# Redesigning a minibinder against a GLPGLI family protein

The target was a GLPGLI family protein from Flavobacteriaceae.

Target sequence: MKYLFSLATILLTMNILSAQDSIKTYKIESRTFEIEKKYQVNEISIKSNSTYINTLYKVYEKSQIANYKNLTPSIKENGTFRKKGDFYFLKPYNQNFEMGCYKITAKKMVYYYDWHDKIKKGAIFRRIKQ

Starting binder: SSALKLKYFLGNFGVVEDFIKTFVYLDKKYGLSDESFKKLFIKKLKEALKELDLDIDISDYEDELLDEFKETYEENKDKFKDYKVN

A model of the two together, with the target as the first chain:
């Protein structure tokens, strides 16, 4: 009884963790595009339920750079994705088109943009801890 | 269109909002002619593409890109009428 109950508890918690959480988060840092340039961080989280969240943080004080996730996002955009091999095609909920595609690996998320029927490589996001 | 898609992609990096703020401020301060507006837009767009490491040639699409931005600018510029450079 005791052994069997403990085994069932372990199996249940493993299933809950598997069902609950497969999020991969990638970031890119840049300057803002304002007249007086500041720091910004763009995060993209890819979820196992075929959705994504794109979040932009603008950091106006140097003391906040290390803890930018505590800031209120300047932009938060959600959508779905479809996969074709290693390529993820992100589609915002508020648009009728895909914004291009990303090649996603364990360490990097690389943007590929379709510019007038030519594929161009662009921004490189790097994996971070969730 | 490719111009519309590029606008939304750049928008997710804050480019569109930051450009609107910039152009509202500069137009208020100096009075931008249509020619100055276009020249500044293309210059700033090239800078943004470089900052984001986007290797795309916009030379044949400048008017299309400007038109997409101007439409959004005119619809939203009043939201930023009080924007000040810090």
């Amino acid at each position: 009884m005791k052994y069997l109950f403990s085994l069932a508890t372990i199996l249940l918690t493993m299933n809950i963790l598997s069902a609950q959480d497969s999020i991969k988060t990638y970031k890119i840092e840049s300057r803002t595009f304002e007249i007086e340039k500041k720091y910004q961080v763009n995060e993209i989280s890819i979820k196992s339920n075929s959705t994504y969240i794109n979040t932009l943080y603008k950091v106006y004080e140097k003391s906040q750079i290390a803890n930018y996730k505590n800031l209120t996002p300047s932009i938060k955009e959600n959508g779905t994705f479809r996969k074709k091999g290693d390529f993820y095609f992100l589609k915002p909920y508020n648009q009728n088109f895909e914004m291009g595609c990303y090649k996603i690996t364990a360490k990097k998320m690389v943007y590929y943009y379709d510019w007038h029927d030519k594929i161009k490589k662009g921004a490189i996001f790097r994996r971070i801890k969730q | 269109s490719s111009a519309l898609k590029l606008k939304y992609f750049l928008g997710n990096f804050g480019v569109v909002e930051d450009f609107i703020k910039t152009f509202v401020y500069l137009d208020k301060k100096y009075g931008l002619s249509d020619e100055s507006f276009k020249k500044l837009f293309i210059k700033k767009l090239k800078e943004a593409l470089k900052e984001l490491d986007l290797d795309i040639d916009i030379s044949d699409y400048e008017d299309e890109l400007l038109d997409e931005f101007k439409e959004t600018y005119e619809e939203n510029k009043d939201k930023f009428k009080d924007y000040k450079v810090n």

All structures and binding changes here came from computational prediction, and none was measured.

Round 1. With S2→E + F13→M + I56→V, predicted binding came out stronger than for the starting design. In helix 1, E2 traded a backbone hydrogen bond to target Y113 for contact with target D114. M13 still met target I28, Q40 and N42 but no longer reached F125, and in a loop V56 lay against target Y113 and W115 as isoleucine had. The contacts did not explain the gain or single out one replacement. This design became the current lead.

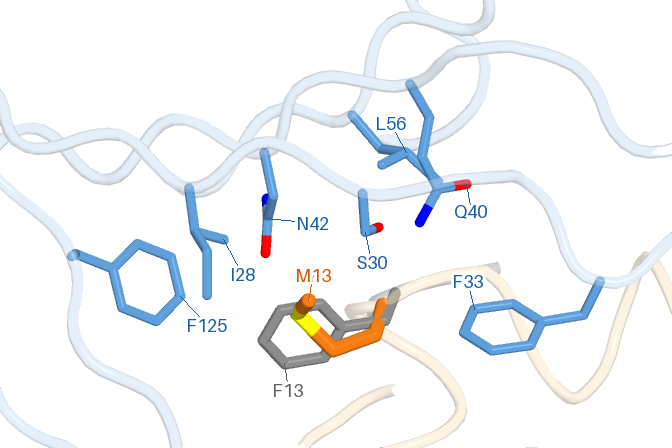
F13→M near target I28, Q40, N42 and F125, with the old side chain in gray, the new one in orange and target residues in blue. Dashes in these pictures mark polar contacts in a single prediction; a bond that most other predictions lack is treated as absent in the text.

Round 2. E17→Q + D18→N + Y61→F gave a much worse predicted binder than the current lead. Both acids, in helix 2, had formed salt bridges with target K58, and the amides offered it only hydrogen bonds. N18 also lost a hydrogen bond to the backbone of target F33, while F61 kept tyrosine's contact with target W115. Removing the negative charge around the lysine seemed the likeliest cause.

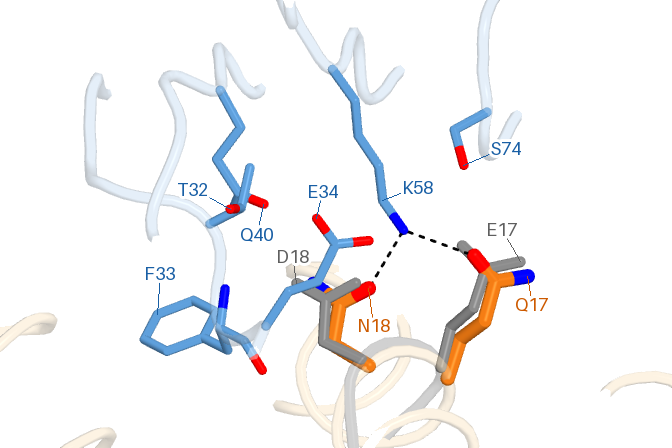
D18→N and E17→Q with target F33, E34, K58 and S74.

Round 3. When V15→I was applied, predicted binding fell sharply. Both side chains rested against target F33 from helix 2, so the contacts offered no explanation. The space there may have been too tight for an extra methylene.

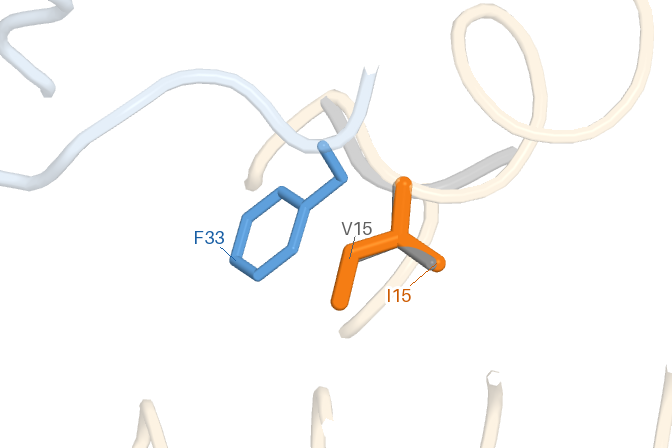
V15→I beside target F33.

Round 4. With K44→S + A48→G + Y83→K, modelled binding was weaker than for the current lead. A48, in helix 3, had set its methyl group against target F33, which glycine hardly reached. S44 gave up a marginal contact with the same ring, and K83 lost marginal ones with target E34 and I35. Glycine could have cost both packing and helix stability, though its effect was not isolated.

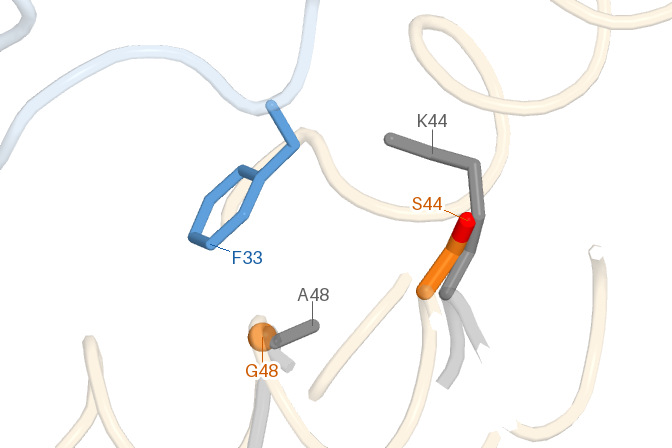
A48→G and K44→S around target F33.

Round 5. A3→P + E17→P + D60→Q made a worse predicted binder. P17 lost glutamate's salt bridge to target K58 and hydrogen bond to S74, and only grazed target I75. Binder positions 3 and 60 stayed in faint contact with target W115 and H116, respectively. The lost charge could have mattered, as in round 2, but so could putting prolines into helices.

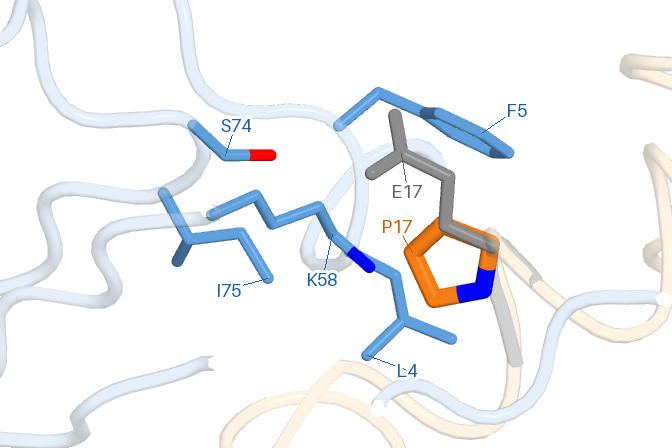
E17→P near target K58, S74 and I75.

Round 6. Once L65→F was introduced, predicted binding went up, and this design became the current lead. The leucine in helix 4 had made no consistent contact with the target, whereas phenylalanine just reached target W115. Elsewhere, binder Y83 gained a hydrogen bond to target E34. So light a touch hardly explained the gain, and the larger ring may have helped by supporting the binder's own packing near the tryptophan.

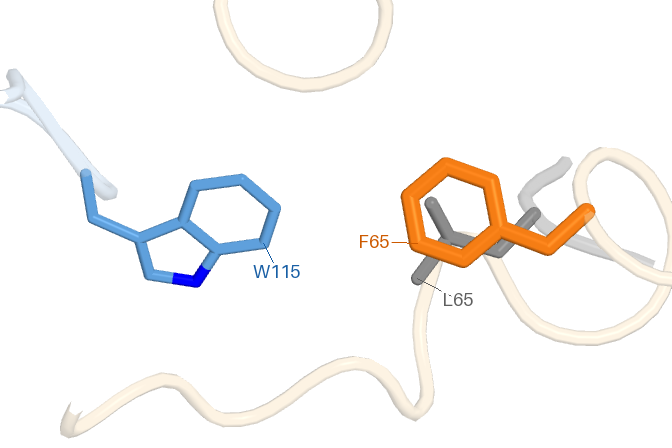
L65→F next to target W115.

Round 7. With L26→N + V85→N, computed binding came out below that of the current lead. L26 in helix 2 and V85 near the C-terminus had both lain against target I35. N26 only brushed it, and N85 made no lasting contact. Polar amides were probably poor partners for this aliphatic side chain.

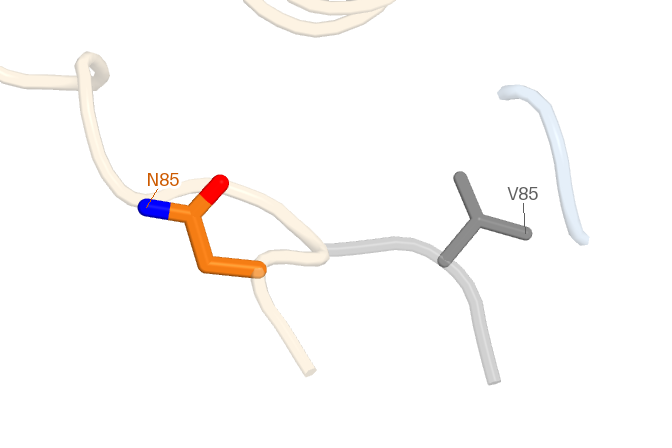
V85→N, with the old binder overlaid on the new pose and no target residue near enough to draw.

Round 8. M13→W + K21→P yielded a worse predicted binder. Tryptophan spread across target I28, Q40, N42 and L56 but lost methionine's backbone hydrogen bond to Q40. In helix 2, P21 gave up lysine's salt bridge to target E34 and hydrogen bond to target Y60. The wider contact at position 13 apparently could not offset these losses, to which proline may have added a distorted helix.

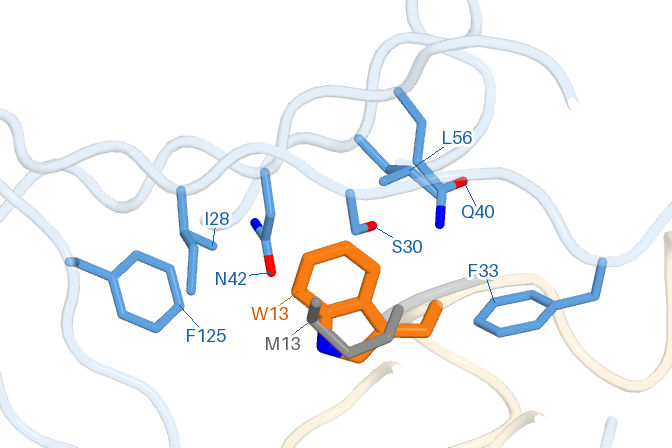
M13→W among target I28, Q40, N42 and L56.

Round 9. When Y61→E was applied, predicted binding stayed flat, and the current lead was kept. Glutamate preserved this loop position's contact with target W115 and added a hydrogen bond to H116. The new bond may simply have balanced the loss of the aromatic ring.

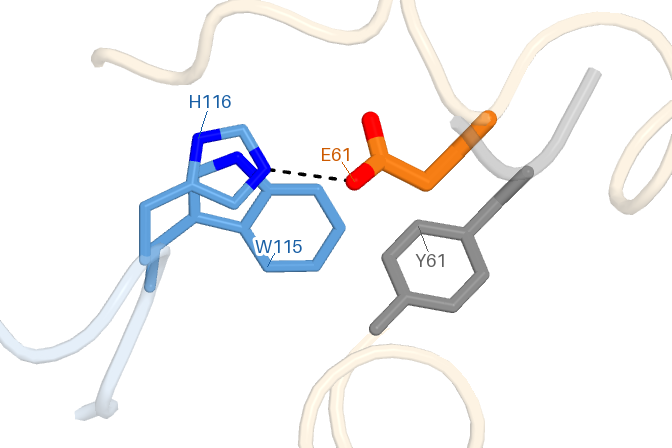
Y61→E with target W115 and H116.

Round 10. With S36→E, modelled binding about equalled that of the current lead, which stayed in place. Neither residue at this helix 3 position engaged the target, so the added charge presumably had little to act on.

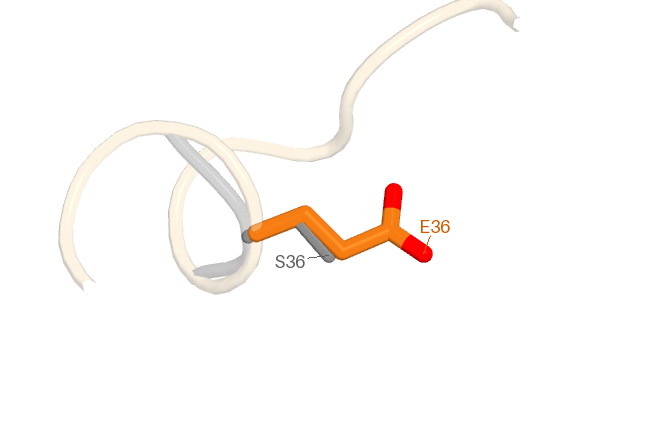
S36→E, with no target residue close enough to be shown.

Round 11. Y8→W + M13→Y + L52→W produced a far worse predicted binder. In helix 1, Y8 had hydrogen-bonded to target E77 and lain against P92, Q95 and M99, whereas W8 met only Q95 and F97. Y13 gained a hydrogen bond to target Y102. In helix 3, W52 extended from target F33 to I28 and A123, forming a backbone hydrogen bond with the latter. Losing the Y8 contacts was one plausible cause, and crowding by three larger side chains was another.

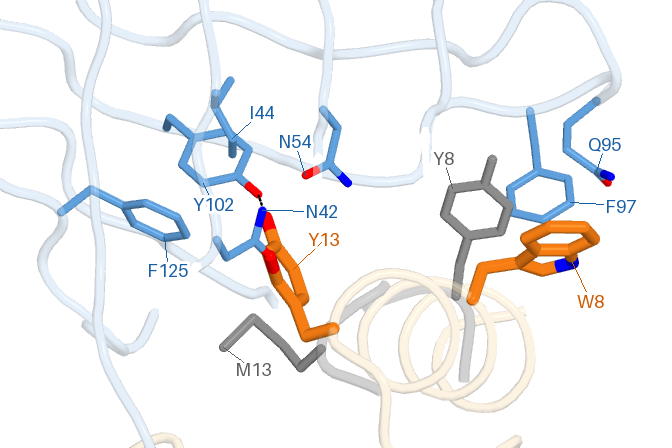
M13→Y and Y8→W near target N42, Q95, F97, Y102 and F125.

Round 12. When L52→Y + Y61→E was applied, predicted binding rose, and the pair entered the current lead. Leucine had touched only target F33. Tyrosine added I28 and A123, a backbone hydrogen bond with A123, and hydrogen bonds to target S30 and Q40. E61 again bonded to target H116, but it had been neutral alone in round 9, which pointed to Y52 as the source of the gain. A ring tipped with a hydroxyl seemed to suit this partly polar site, where W52 had found the same packing partners but no bonds to S30 or Q40.

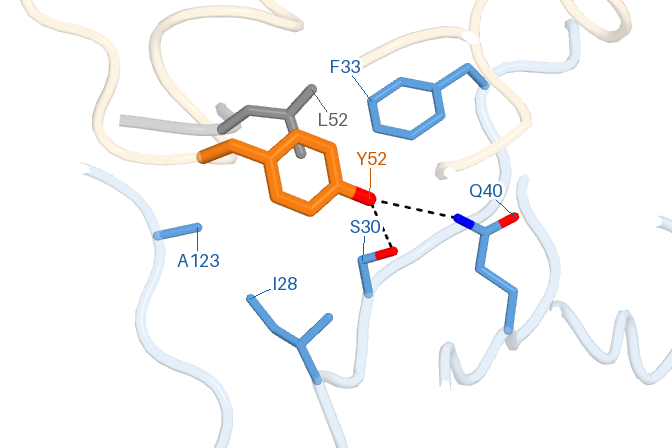
L52→Y among target I28, S30, F33, Q40 and A123.

Round 13. With F9→Y + E51→D, predicted binding was far weaker than for the current lead. F9, in helix 1, had sat against target Y111 and F125. Tyrosine kept Y111 but met Y102 in place of F125, with no hydrogen bond to the target that might repay burying its hydroxyl. In helix 3, the shorter D51 kept target F33 and lost S30. Either replacement could have been responsible.

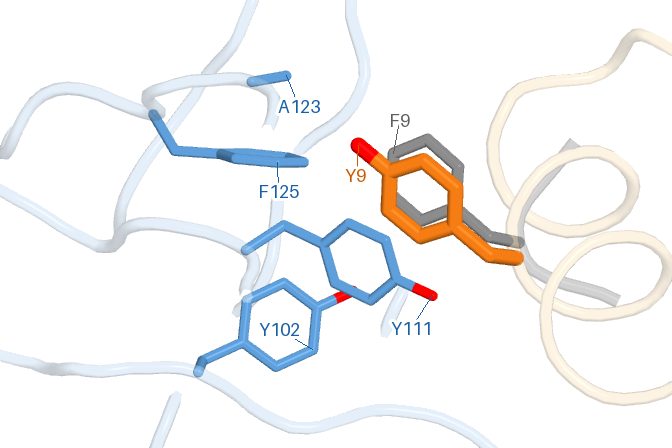
F9→Y with target Y102, Y111, A123 and F125.

Round 14. T22→S + E51→K brought no real change in predicted binding and was not carried forward. S22, in helix 2, still touched target I35. K51 kept target F33 and lost S30, just as D51 had. Tolerance of both that loss and a charge reversal made F9→Y the likelier cause of the drop in round 13.

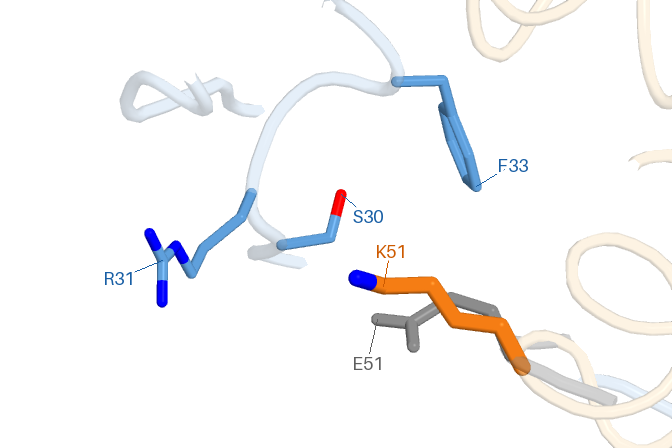
E51→K near target S30, R31 and F33.

Round 15. After D53→L, computed binding held level, and the current lead remained. Leucine kept this loop residue's contact with target G122 and added I124. That nonpolar contact may have been too exposed to contribute much.

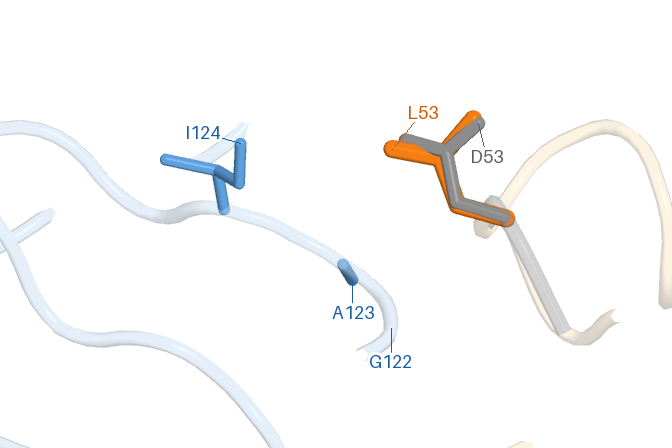
D53→L alongside target G122, A123 and I124.

Round 16. With F9→L + E61→D, modelled binding came out far below that of the current lead. L9 retained target Y111 but lost F125. D61 kept the hydrogen bond to target H116 but no longer lay against W115. Both replacements removed packing, and leucine probably filled the aromatic site at position 9 poorly.

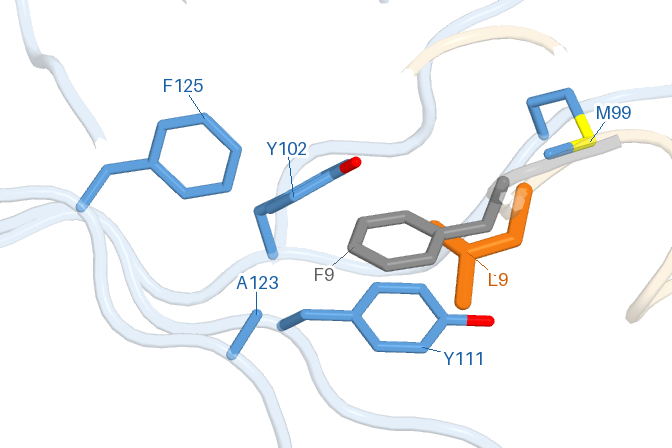
F9→L among target M99, Y102, Y111, A123 and F125.

Round 17. D55→Q left predicted binding essentially unchanged and was not kept. This loop residue hydrogen-bonded to target Y113 and K120 through its backbone, which glutamine did equally well. That probably explained why the side chain mattered little.

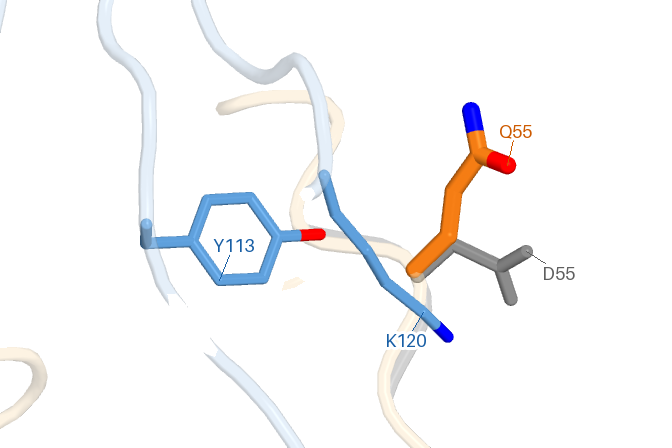
D55→Q with target Y113 and K120.

Round 18. When Y8→R + F9→L was applied, predicted binding dropped steeply. Arginine lost tyrosine's hydrogen bond to target E77 and its packing with P92, Q95 and M99, touching only target F97. L9 again lost target F125. Every design that altered either of these helix 1 aromatics had fared much worse, although neither was ever replaced alone.

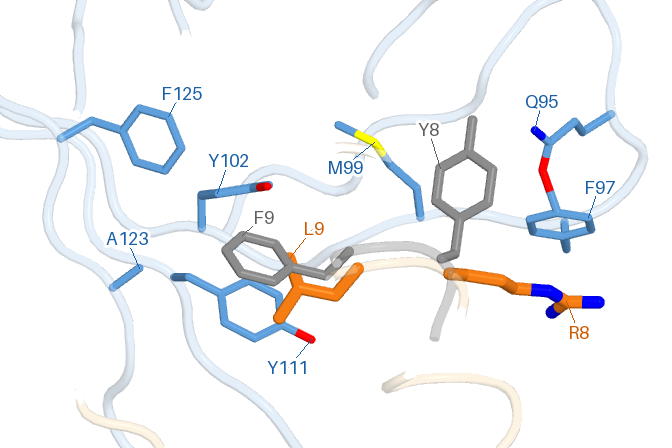
Y8→R and F9→L near target Q95, F97, M99, Y111 and F125.

Round 19. With K5→I, predicted binding was about equal to that of the current lead, which was retained. In helix 1, lysine had only skimmed target E98, M99 and Y111, and isoleucine skimmed Y111 alone. Binder F9 also lost target F125 in this model, and binder E17 lost its salt bridge to target K58, so neither contact by itself could readily account for the earlier drops.

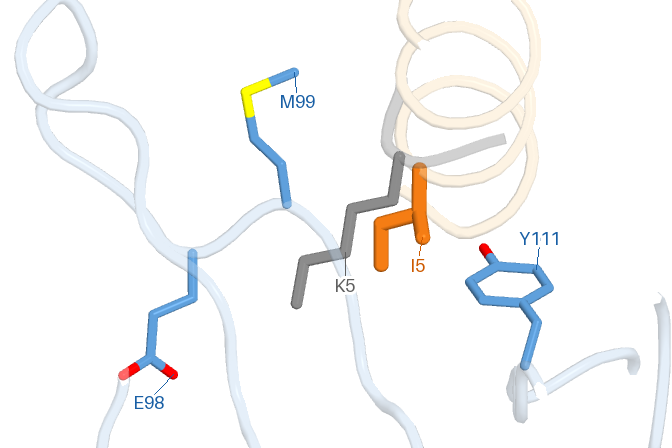
K5→I near target E98, M99 and Y111.

The best design overall came from round 12 and carried S2→E + F13→M + L52→Y + I56→V + Y61→E + L65→F. It was predicted to bind far better than the starting design, with a confidently modelled interface.

Final binder: SEALKLKYFLGNMGVVEDFIKTFVYLDKKYGLSDESFKKLFIKKLKEALKEYDLDVDISDEEDEFLDEFKETYEENKDKFKDYKVN

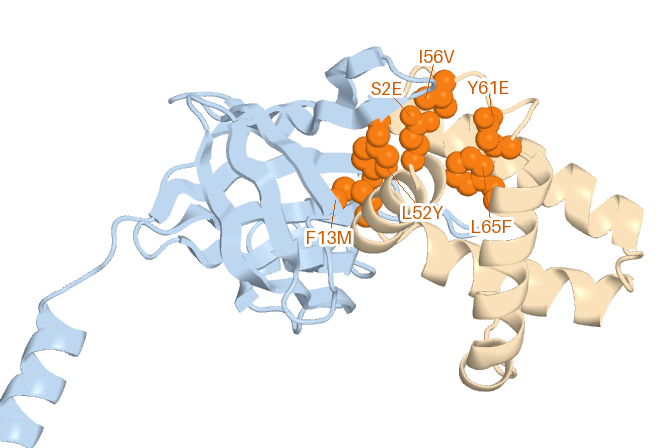
The whole final complex, with the target in pale blue, the binder in pale orange and the side chains that differ from the start as orange spheres.

Against this target, the predictions favored close-fitting nonpolar side chains around target F33 and I35: valine at binder position 15, alanine at 48, and hydrophobic residues at 26 and 85. Tyrosine at 52 appeared to suit the mixed surface of target I28, S30, Q40 and A123. In helix 1, the favored arrangement was binder Y8 against target E77 and P92, F9 against Y111 and F125, and M13 beside Q40 and N42. The models also preferred acids at binder 17 and 18 facing target K58, lysine at 21 facing target E34, and phenylalanine at 65 near target W115. Binder positions 5, 22, 36, 51, 53 and 55 tolerated at least one other residue, and 61 took tyrosine or glutamate.

The clearest thing to avoid was extra bulk at binder position 15. The predictions also disfavored designs that replaced Y8 or F9, enlarged M13, neutralized the acids by target K58, put polar amides against target I35, or placed proline or glycine in the helices, although these changes were only ever tried in combinations.